The binder covered a patch of the Ig-like V-type domain of mouse butyrophilin-like protein 1 where several loops met the adjoining strands. Aromatic and aliphatic side chains gave this surface a hydrophobic center, bordered by polar residues and accessible backbone groups. Structures and outcomes alike were computed rather than measured, so every effect on binding described here is a prediction.

The target sequence was: PLVHMTGPENDGIRVLCSSSGWFPKPKVQWRDTSGNMLLSSSELQTQDREGLFQVEVSLLVTDRAIGNVICSIQNPMYDQEKSKAIL

The starting nanobody was: EVQLQASGGGFVQPGGSLRLSCAASGAVSNILAAGWFRQAPGKEREFVSAISWSDAPKHYYADSVKGRFTISRDNSKNTVYLQMNSLRAEDTATYYCAWEILDSRGEPERYWGQGTQVTVSS

Structure prediction before any mutation:
């Protein structure tokens, strides 16, 4: 997965996570370094030219105590998880 | 190497049924999942259905085929099936199977079949 900061917003910093090449539609979640789930701000899903799913999710980080956030993407059919942290 | 053989396509009238098969052969081990995609003339390929290769398999369907198509597998034959009922003209497409199999490093690798033609027309 590709993870970007899109920059500061009034309440915090927006972080974007994107990934492609999935079937079926993947499950995406944001977590802190302790493993606690963070609620996504938005989610967009599309299909590419080969019919594989692309996802794009964002998180607005307002709590300075969270530190790093992790975007975790998992195929719901089996125990494969791909993740990437952002500082 | 893994090879995929898709079959079962054909010509059928609207409302009819077809059953597609896709058998995997070669160095097949540690299968994760299999599925079906389709591509109509002049359109991009789209997801149709998927099934996991676990003891309690999970099944997934595109909204356009739910209730009409059923995916299944036979683990002893390394084969995935797609039972297509209540076929419509818009189901006309080349159907491709896709498999995900762990490679030697434990990473999923995807394999595609060559496709089988389904034509629904009166």
């Amino acid at each position: 997965p590709l993870v970007h900061m899109t920059g500061p917003e009034n309440d915090g910093i927006r972080v974007l996570c994107s990934s492609s090449g999935w079937f079926p539609k993947p499950k995406v979640q944001w977590r802190d370094t302790s493993g606690n789930m963070l609620l996504s701000s938005s989610e967009l899903q599309t299909q590419d030219r080969e019919g594989l799913f692309q996802v794009e999710v964002s998180l607005l980080v307002t709590d300075r105590a969270i530190g790093n956030v992790i975007c975790s993407i998992q195929n719901p059919m089996y125990d494969q998880e791909k993740s990437k942290a952002i500082l | 190497e893994v090879q995929l053989q898709a079959s079962g396509g054909g010509f059928v009238q609207p409302g009819g049924s077809l059953r597609l098969s896709c058998a995997a052969s070669g160095a097949v081990s540690n299968i994760l999942a299999a599925g079906w995609f389709r591509q109509a003339p002049g359109k991009e390929r789209e997801f149709v259905s998927a099934i996991s290769w676990s003891d309690a398999p999970k099944h997934y369907y595109a909204d356009s085929v739910k209730g009409r198509f059923t995916i299944s597998r036979d683990n002893s034959k390394n084969t995935v099936y797609l039972q297509m009922n209540s076929l419509r003209a818009e189901d006309t497409a080349t159907y491709y199977c896709a498999w995900e199999i762990l490679d030697s490093r434990g990473e999923p690798e995807r394999y595609w079949g060559q496709g089988t033609q389904v034509t629904v027309s009166s």

Numbering runs sequentially along each chain and follows no antibody scheme. In the starting model, the target's F23 lay among the binder's F37, F47, A50, E100 and R110. The target loop carrying P76, M77 and Y78 met CDR1 and CDR2. In the binder's framework, R45 formed backbone hydrogen bonds with the target's R49 and G51, and E44 made a salt bridge with R49. All substitutions were in the binder, and each trial was compared with the reference, the best design up to that point.

In the first trial, A50->G + E107->R was predicted to destabilize the complex greatly. A50 in CDR2 had rested against the target's F23 and M77, while E107 in CDR3 only grazed Q80. The variant could not be placed reliably on the target. Glycine may have left a gap and loosened the backbone, although the charge reversal could also have contributed.

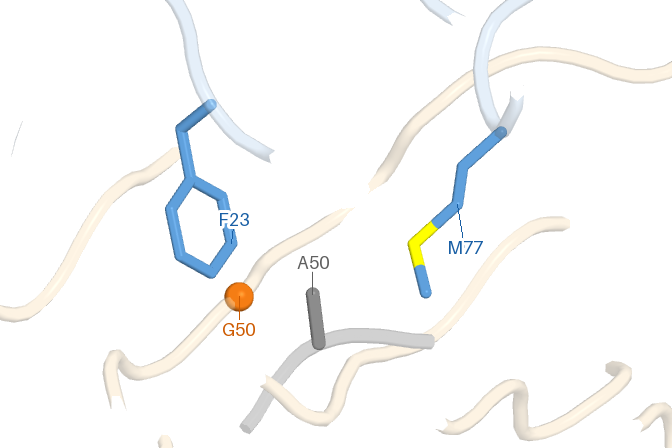
A50->G beside the target's F23 and M77, with the old side chain in gray, the new one in orange and target residues in blue. Throughout, dashed lines are the polar contacts of just the one model drawn; the text follows the consensus of the predictions, so the two can differ.

The S52->A + R110->I variant was expected to be a weaker binder. S52 in CDR2 had lain against the target's M77, and R110 in CDR3 had hydrogen-bonded to the G21 backbone while contacting F23 and L52. Both substitutions removed polar groups, but with no dependable model of the complex, neither could be singled out.

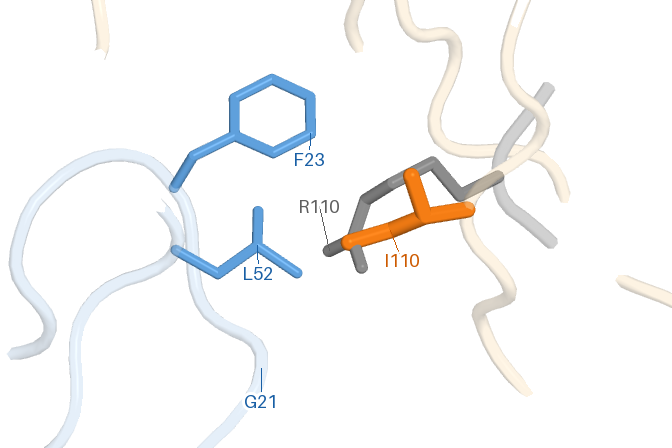
R110->I near the target's G21, F23 and L52.

With N30->G + A33->Y, a much weaker binder was expected. In CDR1, N30 had made no lasting contact, whereas A33 fitted against the target's M77 and Y78. The new binding arrangement was uncertain, but a tyrosine ring may have crowded the space occupied by a methyl group.

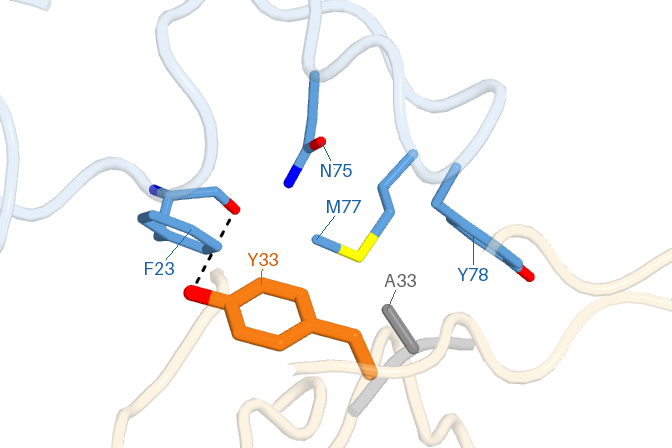
A33->Y with the target's F23, N75, M77 and Y78.

A50->M + R110->V was predicted to destabilize the complex severely. Both original residues had contacted the target's F23, and no convincing placement emerged without them. Methionine may have been too long for position 50, and valine could not reproduce arginine's side-chain hydrogen bonding to G21.

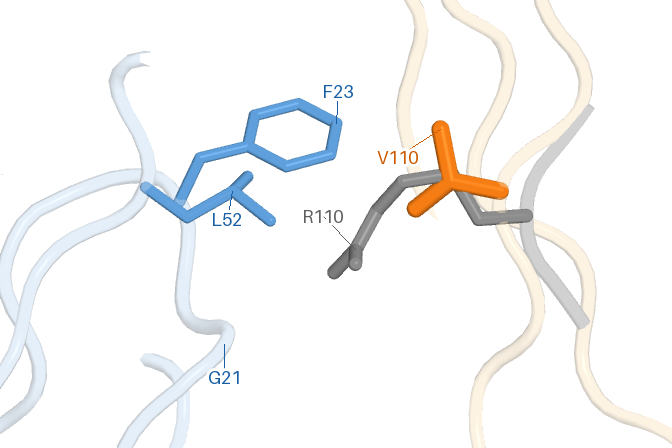
R110->V laid onto the reference pose, near the target's G21, F23 and L52.

The next trial, L32->W + A33->Q, gave a design expected to be a far weaker binder. These CDR1 neighbors had both leaned on the target's Y78, with A33 also reaching M77. Enlarging them together may have overfilled the space, although the model was too uncertain to show which side chain mattered.

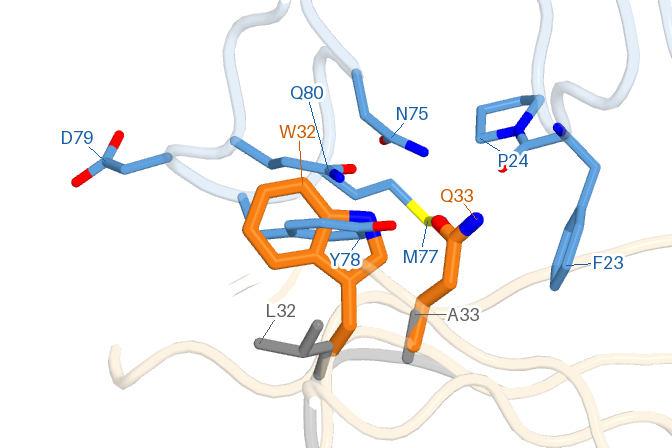
L32->W + A33->Q overlaid on the reference pose, with target residues including F23, M77 and Y78.

For L32->Q + S52->T, the prediction was a large destabilization. Glutamine put a polar amide where leucine had covered the target's Y78, and threonine added a branch beside M77. Poorer hydrophobic contact or crowding might have been responsible, but no trustworthy contacts were available to decide.

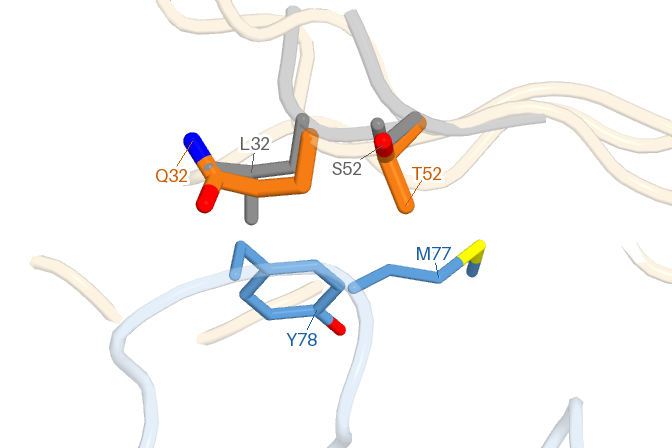
L32->Q + S52->T superimposed on the reference pose, beside the target's M77 and Y78.

S52->K + P108->Y was expected to yield a much weaker binder. A long, charged side chain replaced the serine beside the target's M77, and an aromatic ring replaced the CDR3 proline resting on Q80. The binder's position was left unresolved, perhaps because neither site suited the added bulk.

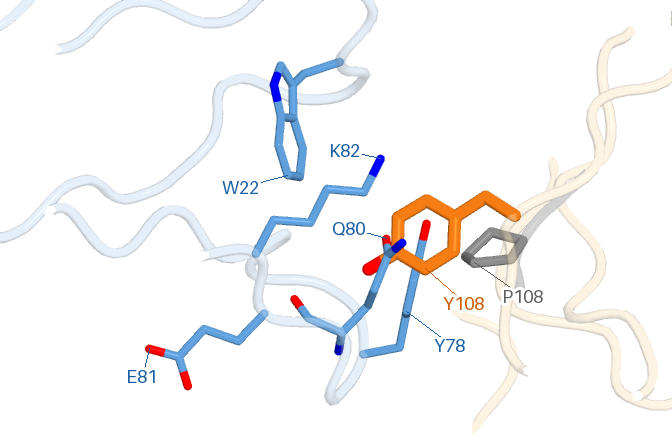
P108->Y laid onto the reference pose, with target residues including Y78, Q80 and K82.

G35->L + P108->W was predicted to destabilize the complex substantially. G35 in CDR1 had only brushed the target's F23, so leucine might have filled a gap there or obstructed the ring. Tryptophan also removed proline's backbone restraint beside Q80. The model gave no reliable picture of either site.

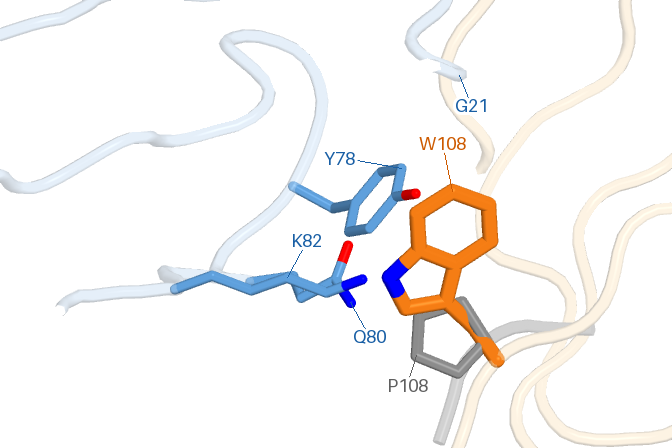
P108->W overlaid on the reference pose, near the target's G21, Y78, Q80 and K82.

The design bearing E100->F + P108->E was expected to be a far weaker binder, and its orientation remained uncertain. E100 in CDR3 had contacted the target's F23 and hydrogen-bonded to Y78, a bond unavailable to phenylalanine. That loss was a plausible cause, though inseparable from replacing the proline against Q80 with an acid.

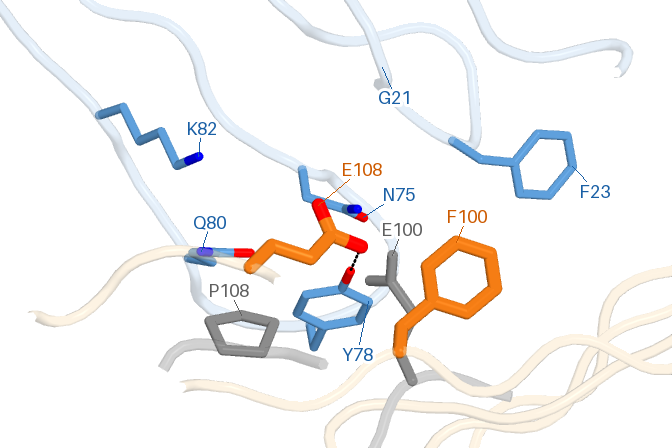
E100->F + P108->E with target residues including F23, Y78, Q80 and K82.

A33->N + G35->Q was predicted to destabilize the complex markedly. It placed two amides at small CDR1 positions, one against the target's M77 and Y78 and the other at the fringe of F23. No credible arrangement was found, possibly because burying amides is costly unless they reach hydrogen-bond partners.

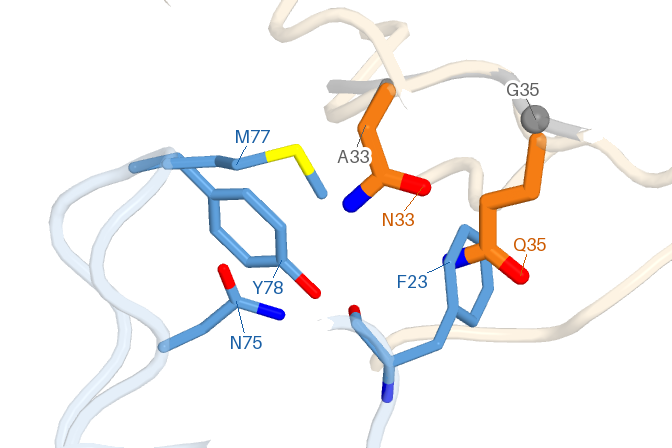
A33->N + G35->Q superimposed on the reference pose, with the target's F23, N75, M77 and Y78.

A33->Q + P108->N was predicted to stabilize the complex, and this design became the reference. Where alanine had simply lain against the target's M77 and Y78, Q33 hydrogen-bonded to the F23 backbone and contacted F23 and Y78. N108 replaced proline's packing on Q80 with hydrogen bonds to Y78 and Q80. Elsewhere, the binder's K58 gained contact with M77 and W112 with L52, while F47 lost a hydrogen bond to Q47, A50 left M77 and Y60 left P76. Both amides had found partners, which probably explained the gain, although their shares were unknown. The earlier setback with Q33 may therefore have reflected the accompanying W32 or the absence of N108.

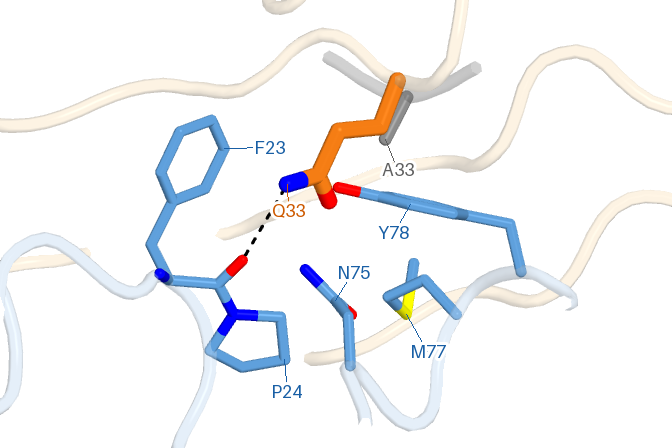
A33->Q among the target's F23, P24, N75, M77 and Y78.

Applied to this new reference, H59->Y + E107->W was expected to give a much weaker binder. H59 in CDR2 had only skimmed the target's M77, and E107 had no persistent contact. The variant lacked a well-defined placement, and these sparse contacts did not explain so large an effect.

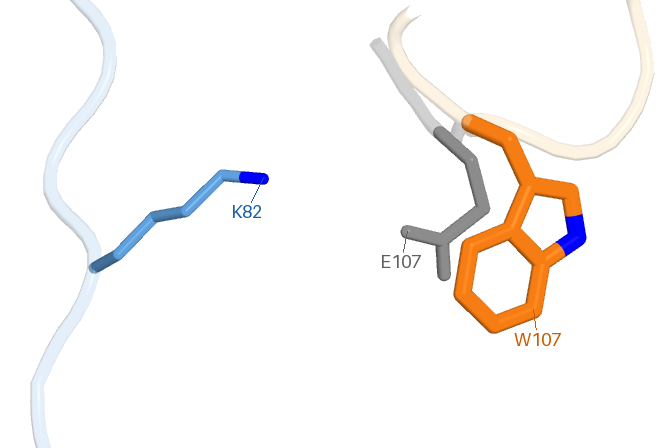
E107->W laid onto the reference pose, near the target's K82.

Q33->Y + A98->I was predicted to destabilize the complex heavily. Tyrosine removed the amide bonded to the target's F23 backbone, while isoleucine enlarged a CDR3 residue that had scarcely reached F23. New contacts could not be established, but both variants containing Y33 had now fared poorly, consistent with a ring being too bulky there.

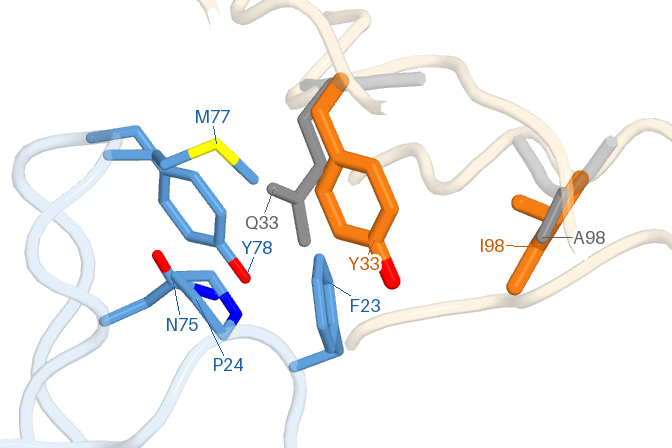
Q33->Y + A98->I with the target's F23, P24, N75, M77 and Y78.

A far weaker binder was expected from Q33->M + N108->P, for which the modeled complex was unreliable. Methionine kept roughly glutamine's length without its hydrogen bonding to the target's F23, and restoring proline removed the bonds to Y78 and Q80. This suggested that polar contacts mattered at one or both positions.

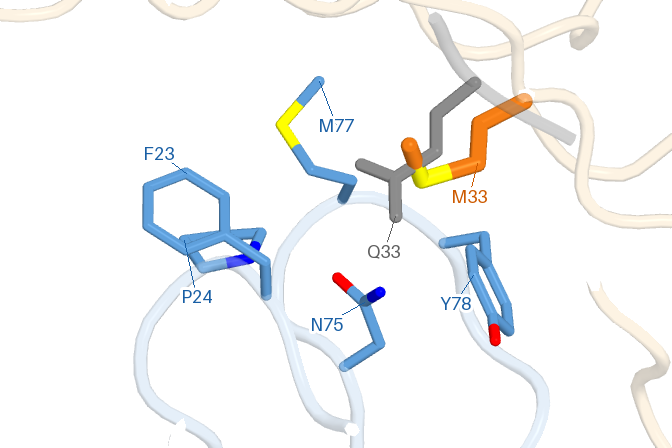
Q33->M beside the target's F23, P24, N75, M77 and Y78.

The pair E100->F + N108->F was predicted to destabilize the complex strongly. Both original CDR3 side chains had hydrogen-bonded to the target's Y78, and N108 also to Q80. Although the new geometry was unresolved, two nonpolar rings would have offered these groups no equivalent partners.

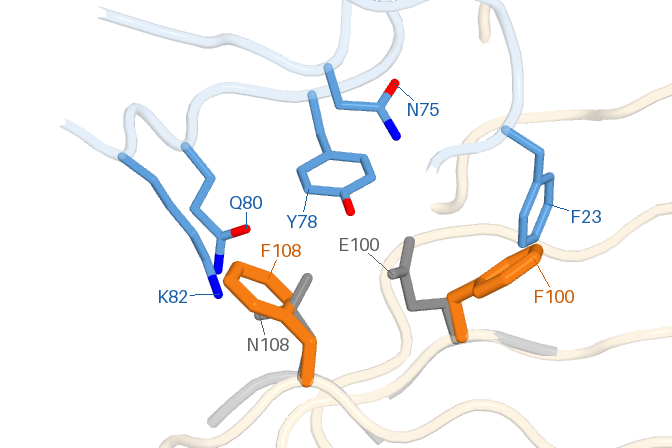
E100->F + N108->F overlaid on the reference pose, with target residues including F23, Y78 and Q80.

S52->I + E100->M produced a design expected to be a much weaker binder, with no dependable position on the target. Isoleucine added branched bulk against the target's M77. Methionine might have preserved contact with F23 but, like phenylalanine, lacked the carboxylate that had engaged Y78.

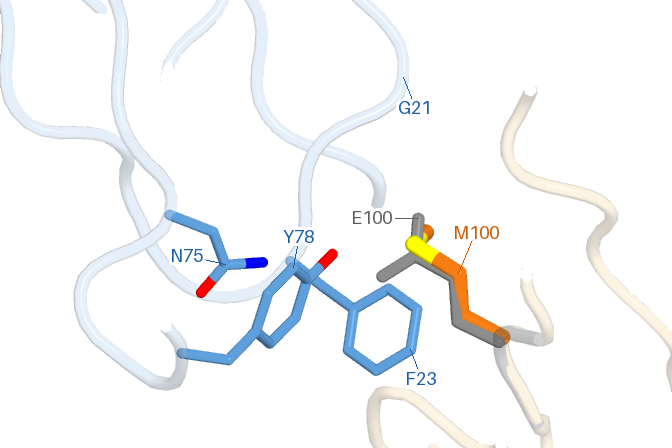
E100->M superimposed on the reference pose, near the target's G21, F23, N75 and Y78.

L32->F + I51->R was predicted to cause a large destabilization. Phenylalanine changed the shape of the contact with the target's Y78. I51 in CDR2 had hardly met M77, but this position usually faces into a nanobody's core, where arginine could disturb the fold. Without a firm model, both explanations remained tentative.

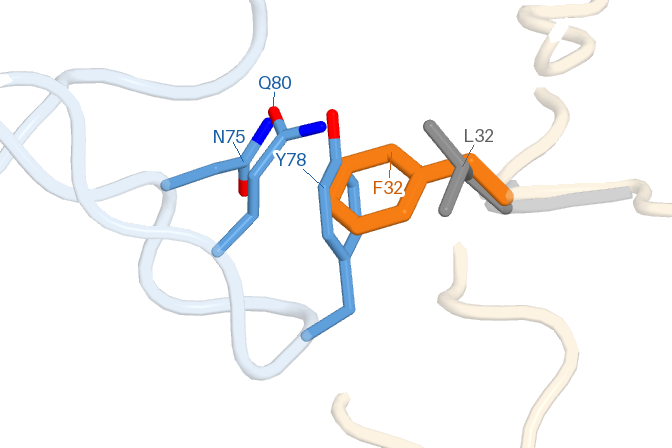
L32->F laid onto the reference pose, with the target's N75, Y78 and Q80.

The A34->M + R110->I variant was expected to be a stronger binder and was carried forward as the reference. A34 in CDR1 had made no regular contact, and M34 only grazed the target's F23. I110 gave up arginine's hydrogen bond to G21, but kept contact with L52 and added F23, a hydrophobic pair suited to an aliphatic side chain. The binder's Q33 also gained contact with M77, and N108 a hydrogen bond to K82. Since R110->I had fared worse alongside S52->A in the starting design, any benefit may have depended on context, and M34 could have contributed indirectly.

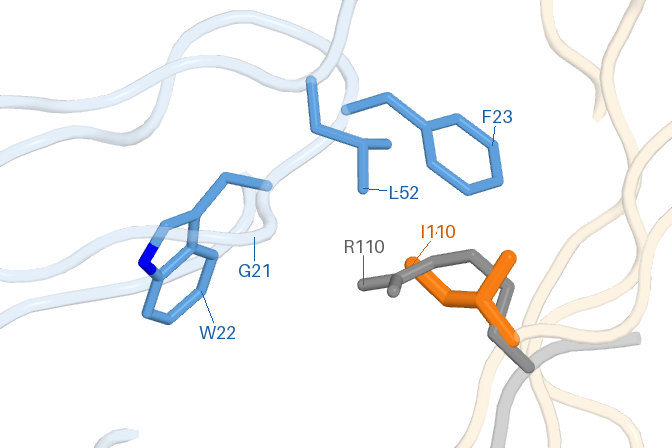
R110->I with the target's G21, W22, F23 and L52.

K58->R + N108->L was predicted to destabilize the complex. In CDR2, R58 preserved lysine's hydrogen bond to the target's P76 backbone and its contact with M77, and added a salt bridge with D79. L108, however, merely lay against K82, where asparagine had hydrogen-bonded to Y78, Q80 and K82. Losing those bonds probably outweighed the salt bridge, although neither substitution was tested alone.

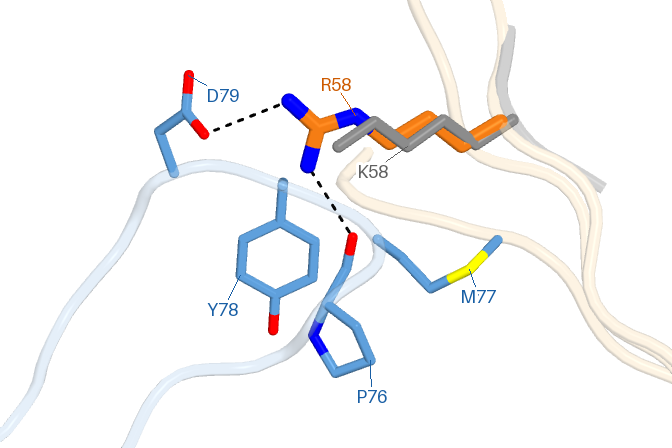
K58->R beside the target's P76, M77, Y78 and D79.

The best design overall thus carried A33->Q + A34->M + P108->N + R110->I. It was expected to be a much stronger binder than the starting nanobody, although its interface was modeled with only moderate confidence.

Its sequence was: EVQLQASGGGFVQPGGSLRLSCAASGAVSNILQMGWFRQAPGKEREFVSAISWSDAPKHYYADSVKGRFTISRDNSKNTVYLQMNSLRAEDTATYYCAWEILDSRGENEIYWGQGTQVTVSS

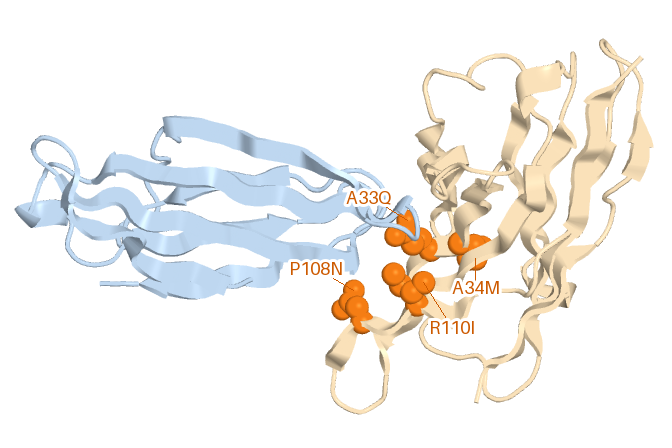
The whole final complex, with the target in pale blue, the binder in pale orange and side chains that differ from the start as orange spheres.

Taken together, the predictions favored hydrophobic cover for the target's F23 and L52, supplied by the binder's F37, F47, A50, I110 and W112, alongside the backbone pairing of R45 with the target's R49 and G51. Around this center they favored polar side chains able to reach specific partners: glutamine at binder position 33 for the F23 backbone, glutamate at 100 for Y78, asparagine at 108 for Y78, Q80 and K82, and a basic residue at 58 for the P76 backbone. Leucine at 32 and serine at 52 remained the preferred neighbors of Y78 and M77.

Because substitutions came in pairs, the cautions for individual positions were inferences. The predictions argued against aromatic rings at binder positions 32, 33 and 108, added bulk at 35, 50 and 52, and nonpolar replacements for the hydrogen-bonding residues at 33, 100 and 108. They favored closely fitting nonpolar side chains over the center of the patch, with the hydrogen bonds around its rim preserved.